# Antibody edits against a ChsH2 OB-fold protein

The target is the ChsH2 C-terminal OB-fold domain-containing protein of Leptospira ryugenii, possibly a single domain of it: MNTLEWKGTQCKECGFIVAEDVLDCPSCGSSNLESVPIPETGAIYSFTVVHVGFGYMAERAPYILAIIELNPATKLTTVLEDVSDLQKIKIGTQVKLKRIDDQIGPIFSPT

The starting antibody Fv, numbered sequentially along each chain, is: VH: EVQLVESGGGLVQPGGSLRLSCAASGFTDIDYLDHWVRQAPGKGLEWVASIIPVFGTKSYADSVKGRFTISADTSKNTAYLQMNSLRAEDTAVYYCARLVVENIAYWGQGTLVTVSS VL: DIQMTQSPSSLSASVGDRVTITCRASQSISNLLAWYQQKPGKAPKLLIYSATSLQSGVPSRFSGSRSGTDFTLTISSLQPEDFATYYCQQDKTPPFTFGQGTKVEIK

Co-folded model of the target and the binder:
């Protein structure tokens, strides 16, 4: 299996997590960062359907943009895949990590 | 009405640092891509860096990797370009641009960065 | 990296002329190409997005077309305010490269 352990970057000052290596926290600007493993399961906190994209995301529309609650202190914004029926997902739906996308980061799917 | 306003340019010695800001107002889009684009005097447009704030996804031109850092504060609707280890060839007008749905692009008026002894 | 080869680098034309500027992408970029106009001392102004779509407020004498990886900006009847430098930019993948520019000058 050629999968590397997937990790994000967490700000030690504000707790914000991003799916990539960064030099400064996107939320507060602090450089006090650490590499952390990202939980591979979570629940939908909110979602919407993006019908018309921008830049290189234009070809991927429509896509489901979601905020995933990984634990009570940690949320991640990403795309959901493998949703055949939008009526079957809601706030609280359990999701799991599906794959790492080079443009989006960790992509999740309903469990 | 949408607007982008760059600030933070100025005169700096080689090896110095500057932080540029791009303040956005009037935008309602939740998905967008912000660019920094520069133009050296008398030269063409050169893409420098991009960020998709909702994902935190960043990319950089090879000429600035390791020296420049793009970031965003979505609560202030502002993008930043931290420029370190500046060189004479970084002298340019720096524009920010925002791509929204359908790839409609909006531009600021630019801020001048001069790197000189 | 995707190279954008823009031609010509400059051209001279008269008011009323039909002007054609081309960009070729080194690989497929779908329709993810923009055309910009820039006048001295000003920021670039979007003319055409998604290869063929006219930006709001841009005169209908401007049009864009695509054939495979070849993209064309056409000005059907050049006006005095159209003397400027024109750039293409691909929006497909980083690095989001620009063409070298085409300066349109009065003949």
């Amino acid at each position: 299996m050629n999968t590397l352990e997937w990790k994000g970057t967490q700000c030690k000052e504000c707790g914000f997590i991003v799916a990539e290596d960064v030099l400064d926290c996107p939320s507060c600007g602090s450089s006090n960062l650490e590499s952390v493993p990202i939980p591979e399961t979570g629940a939908i906190y909110s979602f919407t359907v993006v019908h018309v994209g921008f830049g290189y995301m234009a070809e991927r529309a429509p896509y489901i943009l979601a905020i995933i609650e990984l634990n009570p202190a940690t949320k991640l914004t990403t795309v959901l895949e493998d949703v055949s029926d939008l009526q079957k997902i809601k706030i609280g739906t359990q999701v799991k990590l599906k794959r790492i996308d080079d443009q989006i980061g960790p992509i999740f799917s309903p469990t | 009405e949408v607007q982008l306003v760059e600030s933070g340019g100025g005169l700096v010695q080689p090896g110095g640092s500057l932080r540029l800001s791009c303040a956005a107002s009037g935008f309602t889009d939740i998905d967008y891509l912000d660019h920094w684009v520069r133009q050296a005097p008398g030269k063409g447009l050169e893409w420098v860096a991009s960020i998709i704030p909702v994902f935190g996804t960043k990319s950089y031109a090879d000429s600035v990797k390791g020296r420049f850092t793009i970031s965003a504060d979505t609560s202030k609707n502002t993008a930043y370009l931290q420029m370190n280890s500046l060189r004479a060839e970084d002298t340019a007008v720096y524009y920010c641009a925002r791509l929204v749905v359908e790839n409609i692009a909006y531009w600021g008026q630019g801020t001048l960065v001069t790197v000189s002894s | 990296d995707i190279q954008m080869t823009q031609s010509p680098s400059s051209l001279s034309a008269s008011v009323g002329d039909r002007v054609t500027i081309t960009c070729r992408a080194s690989q497929s970029i779908s329709n993810l190409l923009a055309w910009y106009q820039q006048k001295p001392g000003k920021a670039p102004k979007l003319l055409i997005y998604s290869a063929t779509s006219l930006q709001s407020g841009v005169p209908s004498r401007f049009s864009g077309s695509r054939s495979g990886t070849d993209f064309t900006l056409t000005i059907s009847s050049l006006q005095p305010e159209d003397f400027a430098t024109y750039y293409c930019q691909q929006d497909k993948t980083p690095p989001f490269t620009f063409g070298q520019g085409t300066k349109v000058e009065i003949k």

All structures and binding effects below are model predictions, and experiments might show otherwise.

## 1. Heavy Phe55 to Val, light Ser30 to His

With these edits the modelled interaction gets weaker than in the starting design, the first baseline. Heavy Phe55, in CDR-H2, lies against target Met57, Leu65, Thr78, Val79 and Ile104, while light Ser30 hydrogen-bonds to target Glu59. The candidate cannot be placed reliably. Valine is probably too small to cover that largely hydrophobic patch, though the histidine may also contribute.

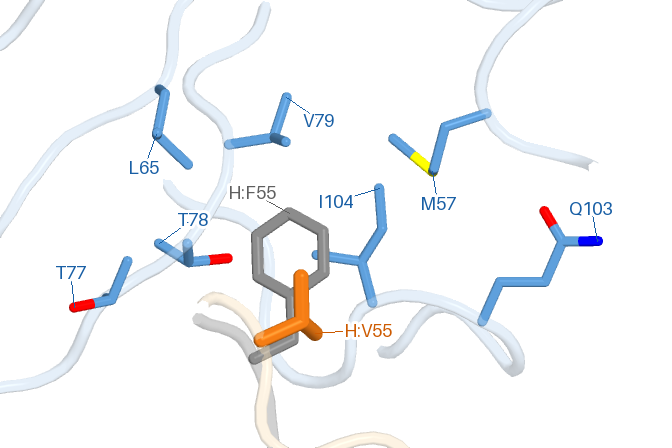
Heavy Phe55 to Val, laid onto the earlier pose near target Met57, Leu65 and Ile104, with the old side chain gray, the new one orange and target residues blue. Throughout, dashed lines are the polar contacts of just the one model drawn; the text follows the consensus of the predictions, so the two can differ.

## 2. Heavy Asn103 to Trp, light Phe96 to Leu

This pair leaves the modelled interaction about the same. In CDR-H3, Asn103 contacts target Phe54 and hydrogen-bonds to the backbone of target Gly55; tryptophan instead rests on target Gly55 and Tyr56. Light Leu96 loses the phenylalanine's contact with that tyrosine, and the pose shifts, separating heavy Val101 from target Val52. The new packing may offset these losses.

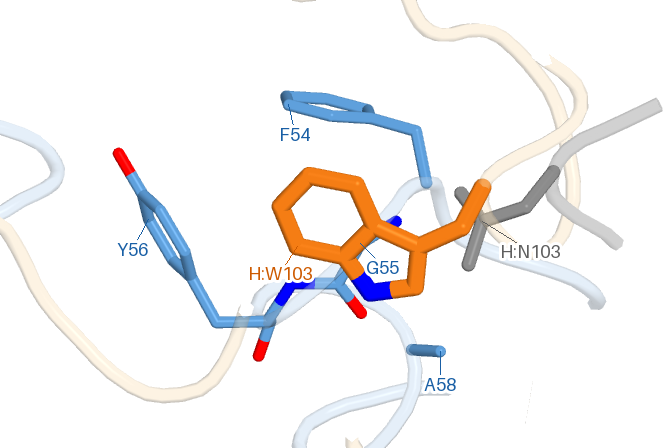
Heavy Asn103 to Trp beside target Phe54, Gly55 and Tyr56.

## 3. Heavy Leu99 to Ser, heavy Val101 to Ala

Shrinking these CDR-H3 residues makes little difference to the modelled interaction. Heavy Leu99 only grazes target Phe54 and Gly55, and serine still brushes the phenylalanine. Heavy Ala101 meets target Val52 as valine does. Neither larger side chain appears essential in this setting.

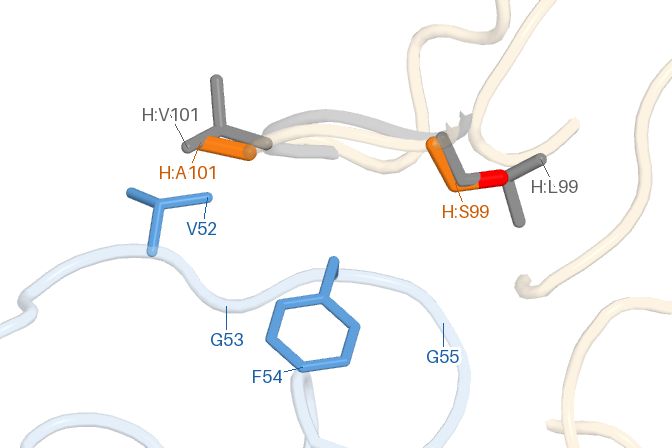
Heavy Val101 to Ala and Leu99 to Ser near target Val52, Gly53, Phe54 and Gly55.

## 4. Heavy Tyr32 to Phe, light Pro94 to Ile

The modelled interaction holds roughly steady, although the antibody adopts a different pose. Heavy residue 32, in CDR-H1, goes from skimming target Phe54 to lying against target Thr48 and Leu65. Light residue 94, in CDR-L3, trades target Tyr56 for Phe54. The nonpolar replacements find other partners without a net benefit, and the starting design remains the baseline.

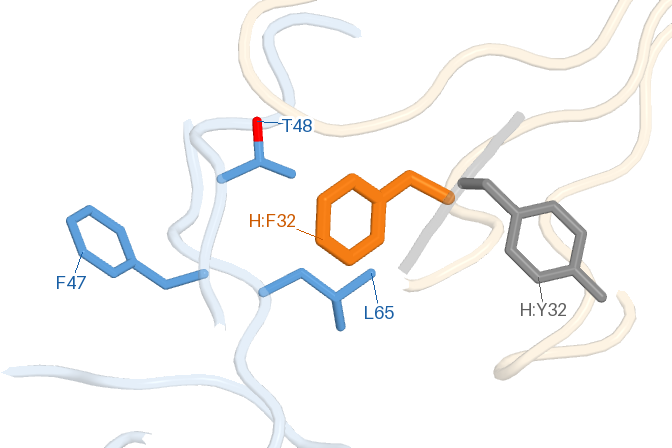
Heavy Tyr32 to Phe near target Phe47, Thr48 and Leu65, with the old binder laid onto the new pose.

## 5. Heavy Leu33 to Ala, heavy Val54 to Ser

These edits weaken the modelled interaction. In the baseline, heavy Leu33 sits against the rings of target Phe54 and Tyr56, and heavy Val54 contacts target Thr77 on a strand. No dependable pose emerges for the candidate. Both edits remove nonpolar surface, a plausible cause, but their shares cannot be separated.

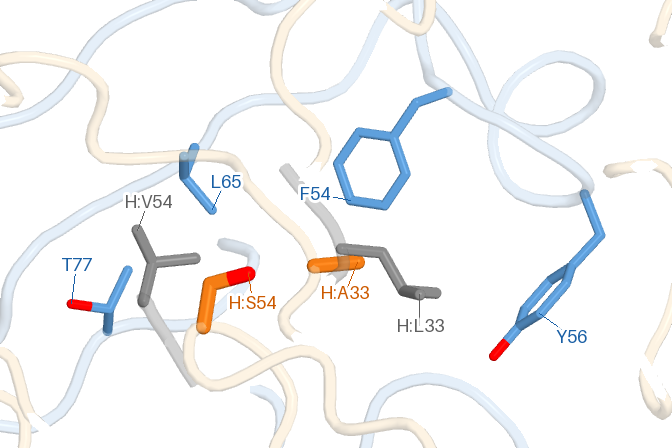
Heavy Val54 to Ser and Leu33 to Ala with target Phe54, Tyr56, Leu65 and Thr77.

## 6. Heavy Asp31 to Leu, heavy Thr57 to Val

The modelled interaction is essentially unchanged. Heavy Leu31 keeps the aspartate's contact with target Phe54 but replaces its hydrogen bond to target Tyr63 with packing. Heavy Val57 likewise gives up the threonine's bond to the backbone of target Gln103, resting on that residue and target Ile104. Light Leu32 also reaches target Gly55. Nonpolar contact seems to compensate for the missing hydrogen bonds.

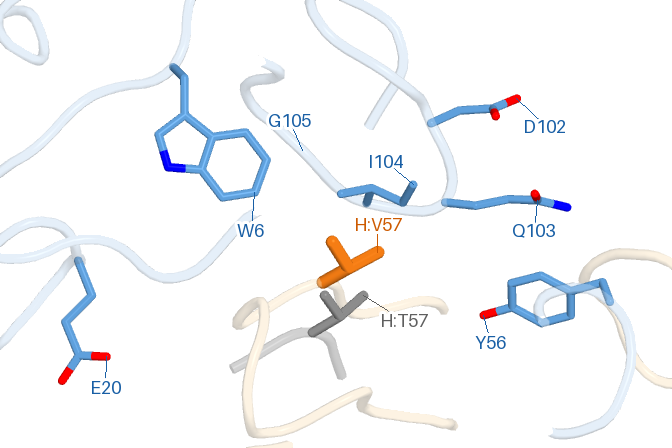
Heavy Thr57 to Val near target Asp102, Gln103 and Ile104.

## 7. Heavy Val54 to Ile, heavy Asn103 to Ser

Here the modelled interaction gets stronger, and the candidate becomes the baseline. Heavy Ile54 reaches target Leu65, whereas valine contacts target Thr77. Heavy Ser103 retains the hydrogen bond to the backbone of target Gly55 while giving up contact with target Phe54. The longer hydrophobic side chain may fit the strands better, or the compact serine may suit the target loop.

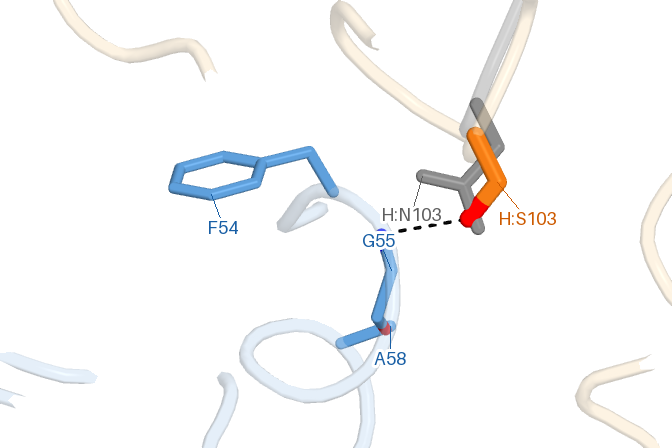
Heavy Asn103 to Ser beside target Phe54, Gly55 and Ala58.

## 8. Heavy Asp31 to Asn, heavy Ile52 to Trp

The modelled interaction becomes much weaker with this pair. Heavy Asp31 touches target Phe54 in the baseline, and heavy Ile52, in CDR-H2, fits against both target Phe54 and Tyr56. The candidate's placement is too uncertain to assign contacts. Tryptophan could crowd those rings, although losing the aspartate's charge might matter too.

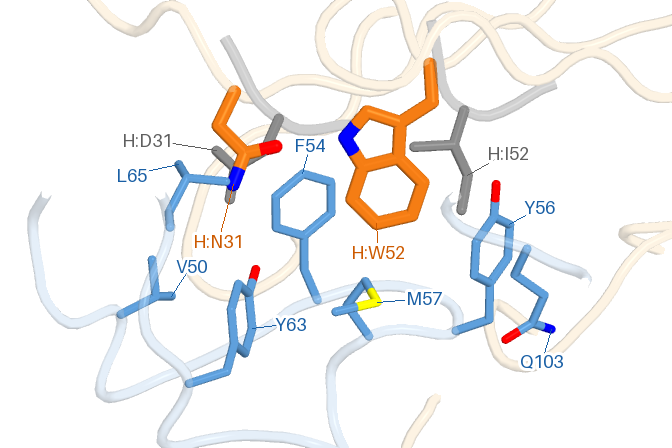
Heavy Ile52 to Trp and Asp31 to Asn around target Phe54, Tyr56 and Tyr63.

## 9. Heavy Lys58 to Arg, heavy Val101 to Lys

Together these edits strengthen the modelled interaction, and both are carried forward. Heavy Lys58 just brushes target Asp21, and arginine has no consistent partner. Heavy Lys101 preserves contact with target Val52, presumably through its hydrocarbon stem, while heavy Asp31 regains its hydrogen bond to target Tyr63. That bond may help, but contacts at the edited positions do not explain the gain.

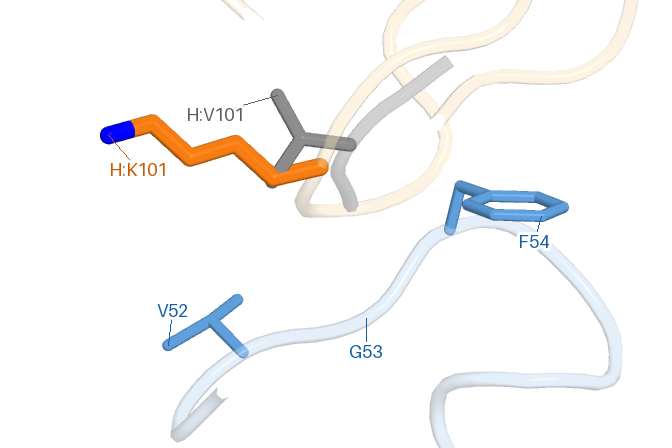
Heavy Val101 to Lys near target Val52, Gly53 and Phe54.

## 10. Heavy Ile54 to Val, heavy Ser103 to Asn

Restoring these starting residues makes the modelled interaction far weaker. Heavy Ile54 now spans target Leu65 and Thr77, but valine reaches only the threonine. Heavy Asn103 keeps the backbone hydrogen bond to target Gly55 and presses against that residue, while light Leu32 loses contact with it. This reinforces the value of the isoleucine and serine as a pair, without distinguishing between them.

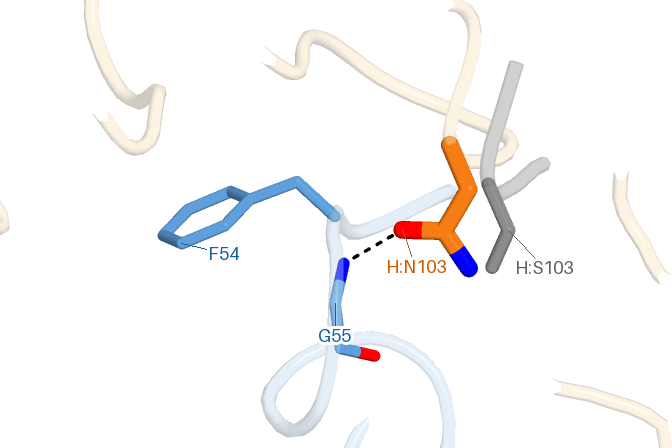
Heavy Ser103 to Asn next to target Phe54 and Gly55.

## 11. Heavy Tyr32 to Met, heavy Phe55 to Ile

A large weakening of the modelled interaction follows, with no trustworthy pose. Heavy Tyr32 has only a marginal contact with target Phe54, whereas heavy Phe55 covers target Met57, Leu65, Thr77, Thr78, Val79 and Ile104. As with valine in candidate 1, a branched aliphatic side chain may be unable to replace the broad ring, though neither edit is tested alone.

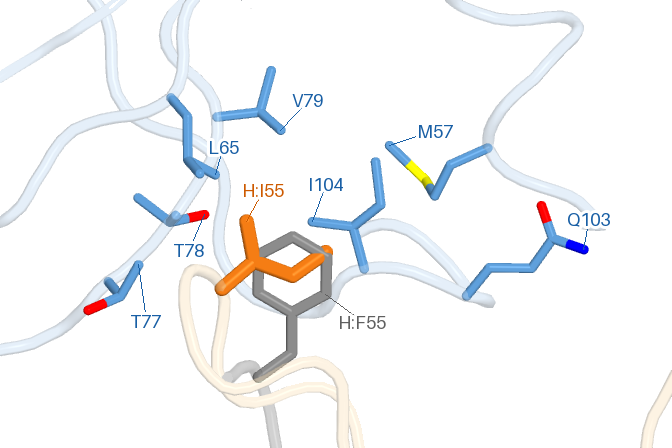
Heavy Phe55 to Ile among target Met57, Leu65, Thr77, Val79 and Ile104.

## 12. Heavy Arg58 to Ile, light Leu32 to Phe

The modelled interaction gets weaker, despite added contacts. Heavy Ile58 meets target Val22, where arginine lacks a stable partner. Light Phe32, in CDR-L1, keeps the leucine's contacts with target Gly55 and Glu59 and adds Tyr56. The contacts leave the decline unexplained; removing a positive charge near target Glu20 and Asp21 is one possible cause.

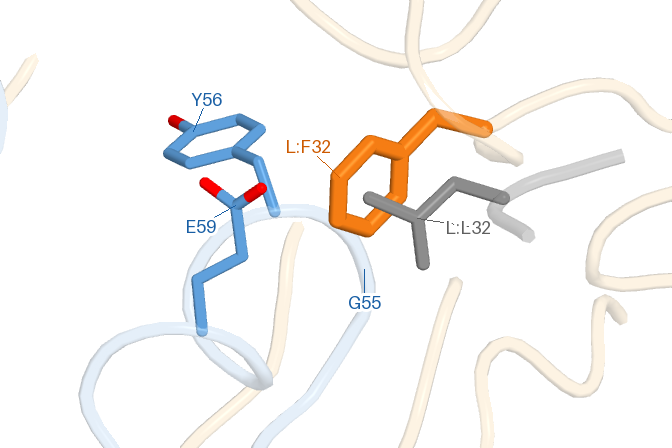
Light Leu32 to Phe beside target Gly55, Tyr56 and Glu59.

## 13. Heavy Leu33 to Met, light Ser30 to Asn

This candidate gives a stronger modelled interaction and replaces the baseline. Heavy Leu33 by now contacts only target Phe54, while the longer, flexible methionine reaches target Tyr56 as well. Light Asn30 hydrogen-bonds to target Glu59, which serine at this stage scarcely meets. Each edit recovers a contact present in the starting design, and either could account for the improvement.

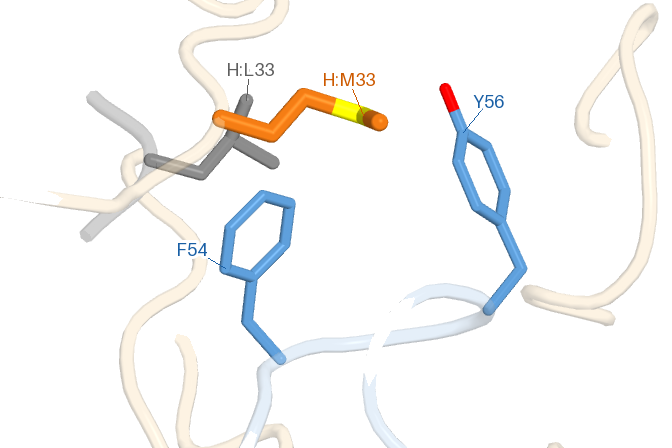
Heavy Leu33 to Met against target Phe54 and Tyr56.

## 14. Heavy Asp31 to Pro, heavy Ile52 to Lys

These edits weaken the modelled interaction sharply and leave the pose unresolved. Heavy Asp31 contacts target Phe54 and hydrogen-bonds to target Tyr63; proline cannot make that side-chain bond and may distort CDR-H1. Lysine introduces a charge where heavy Ile52 lies against target Phe54 and Tyr56. Either could disrupt the fit around these rings.

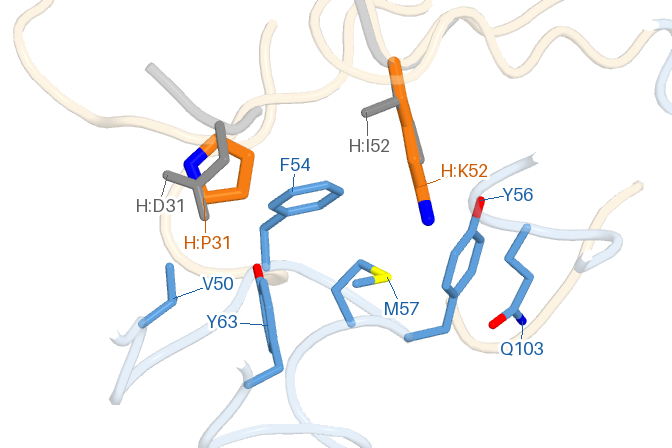
Heavy Ile52 to Lys and Asp31 to Pro, laid onto the earlier pose near target Phe54, Tyr56 and Tyr63.

## 15. Light Asp91 to Asn, light Phe96 to Tyr

Although chemically modest, these CDR-L3 edits make the modelled interaction much weaker. Light residue 91 only skims target Gly55 and Tyr56, before and after. Light Tyr96 loses the phenylalanine's contact with target Tyr56, and light Leu32 loses its own. The added hydroxyl may fit poorly, or the missing charge may matter. Leu96 also forfeits this contact in candidate 2 without a net penalty, so its loss alone is an incomplete explanation.

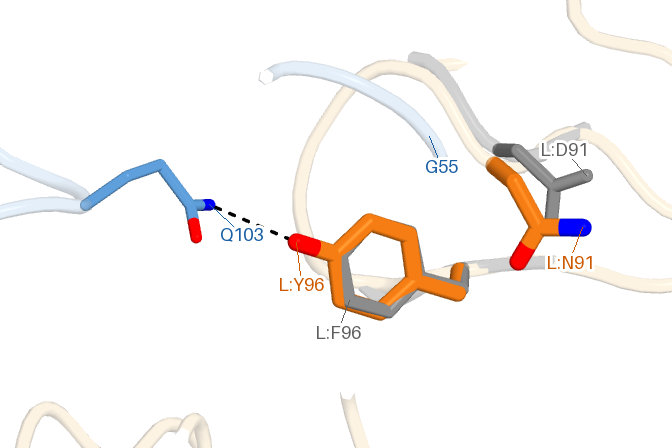
Light Asp91 to Asn and Phe96 to Tyr near target Gly55 and Gln103, with the old binder laid onto the new pose.

## 16. Heavy Asp31 to Asn, light Leu32 to Tyr

The result is a far weaker modelled interaction. Heavy Asn31 stays against target Phe54 but loses the hydrogen bond to target Tyr63. Light Tyr32 retains target Gly55 and Glu59 but loses Tyr56.

Elsewhere, heavy Ile54 leaves target Thr77, heavy Phe55 leaves target Met57, and light Lys92 stops packing against target Glu59. Heavy Thr57 and Arg58 gain target Ile104 and Val22, respectively, and heavy Ala72 forms a backbone hydrogen bond with target Pro26. The antibody appears to exchange central contacts for less useful ones.

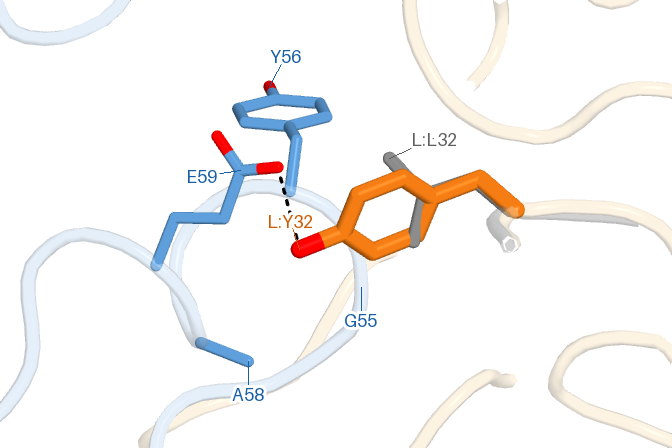
Light Leu32 to Tyr near target Gly55, Tyr56 and Glu59, with the old binder laid onto the new pose.

## 17. Heavy Arg58 to Ala, heavy Leu99 to Tyr

With this pair the modelled interaction weakens. Heavy residue 58 moves from grazing target Asp21 to grazing target Glu20. Heavy Leu99 now rests against target Phe54, but tyrosine makes only slight contact, while heavy Thr57 gains target Ile104. Poorer packing could be responsible, as could the loss of positive charge shared with candidate 12.

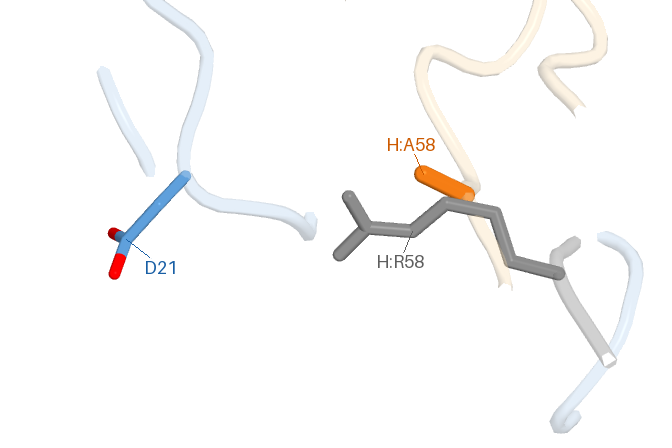
Heavy Arg58 to Ala near target Asp21.

## 18. Heavy Tyr32 to Trp, heavy Ala105 to Thr

The modelled interaction gets stronger, and both edits are kept. Heavy Trp32 only brushes target Phe54, as tyrosine does, and heavy residue 105, in CDR-H3, has no persistent target contact in either form. Direct contacts do not explain the gain, which might reflect better support for the antibody's loops.

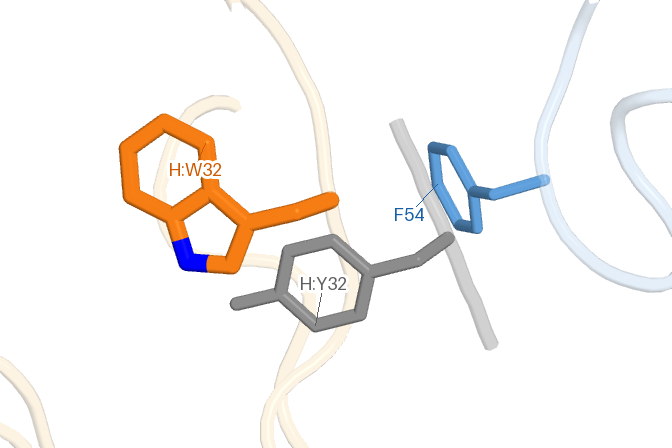
Heavy Tyr32 to Trp near target Phe54.

## The final design and what the target favors

Candidate 18 is the best overall, with a confidently predicted interface and a modelled interaction far stronger than at the start. It carries heavy Trp32, Met33, Ile54, Arg58, Lys101, Ser103 and Thr105, together with light Asn30.

Its sequence is: VH: EVQLVESGGGLVQPGGSLRLSCAASGFTDIDWMDHWVRQAPGKGLEWVASIIPIFGTRSYADSVKGRFTISADTSKNTAYLQMNSLRAEDTAVYYCARLVKESITYWGQGTLVTVSS VL: DIQMTQSPSSLSASVGDRVTITCRASQSINNLLAWYQQKPGKAPKLLIYSATSLQSGVPSRFSGSRSGTDFTLTISSLQPEDFATYYCQQDKTPPFTFGQGTKVEIK

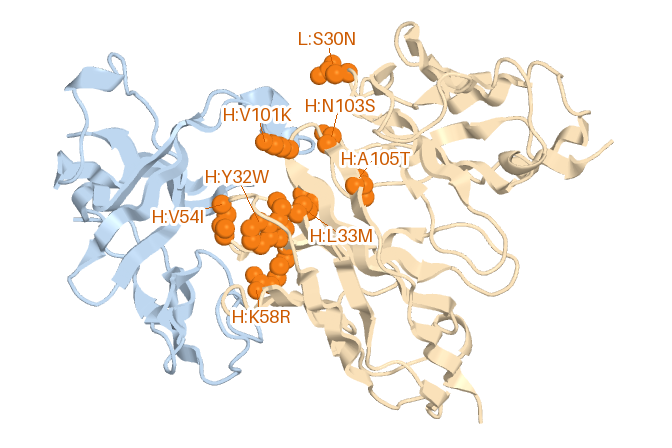
The final complex, with the target pale blue, the binder pale orange and side chains that differ from the start shown as orange spheres.

The predictions favor hydrophobic coverage of two target regions. Target Phe54 and Tyr56 are enclosed by heavy Met33, Ile52 and Leu99 and light Leu32 and Phe96, mostly medium-sized nonpolar side chains. The patch around target Met57, Leu65, Thr77 and Ile104 takes an aromatic ring at heavy 55, supported by heavy Ile54 and Ile30.

Polar contacts surround this core. Heavy Glu102 and the small Ser103 hydrogen-bond to the backbone of target Gly53 and Gly55, respectively, and heavy Lys101 rests on target Val52. Target Glu59 takes a hydrogen bond from light Asn30 and a salt bridge from light Lys92. Heavy Arg58 forms a salt bridge with target Glu20 in the final model, consistent with a preference for positive charge there. Heavy Asp31 and Thr57 bond to target Tyr63 and Gln103, though nonpolar replacements are tolerated together.

Because every edit is tested in a pair, the cautions are inferences. The predictions discourage shrinking heavy Phe55, placing bulk or charge at heavy 52, trimming heavy 33 and 54 together, and removing the charge at heavy 58. They also disfavor Asn or Pro at heavy 31, aromatic rings at light 32, and light Asn91 with Tyr96. Above all, they favor keeping close nonpolar packing around target Phe54, Tyr56 and Leu65.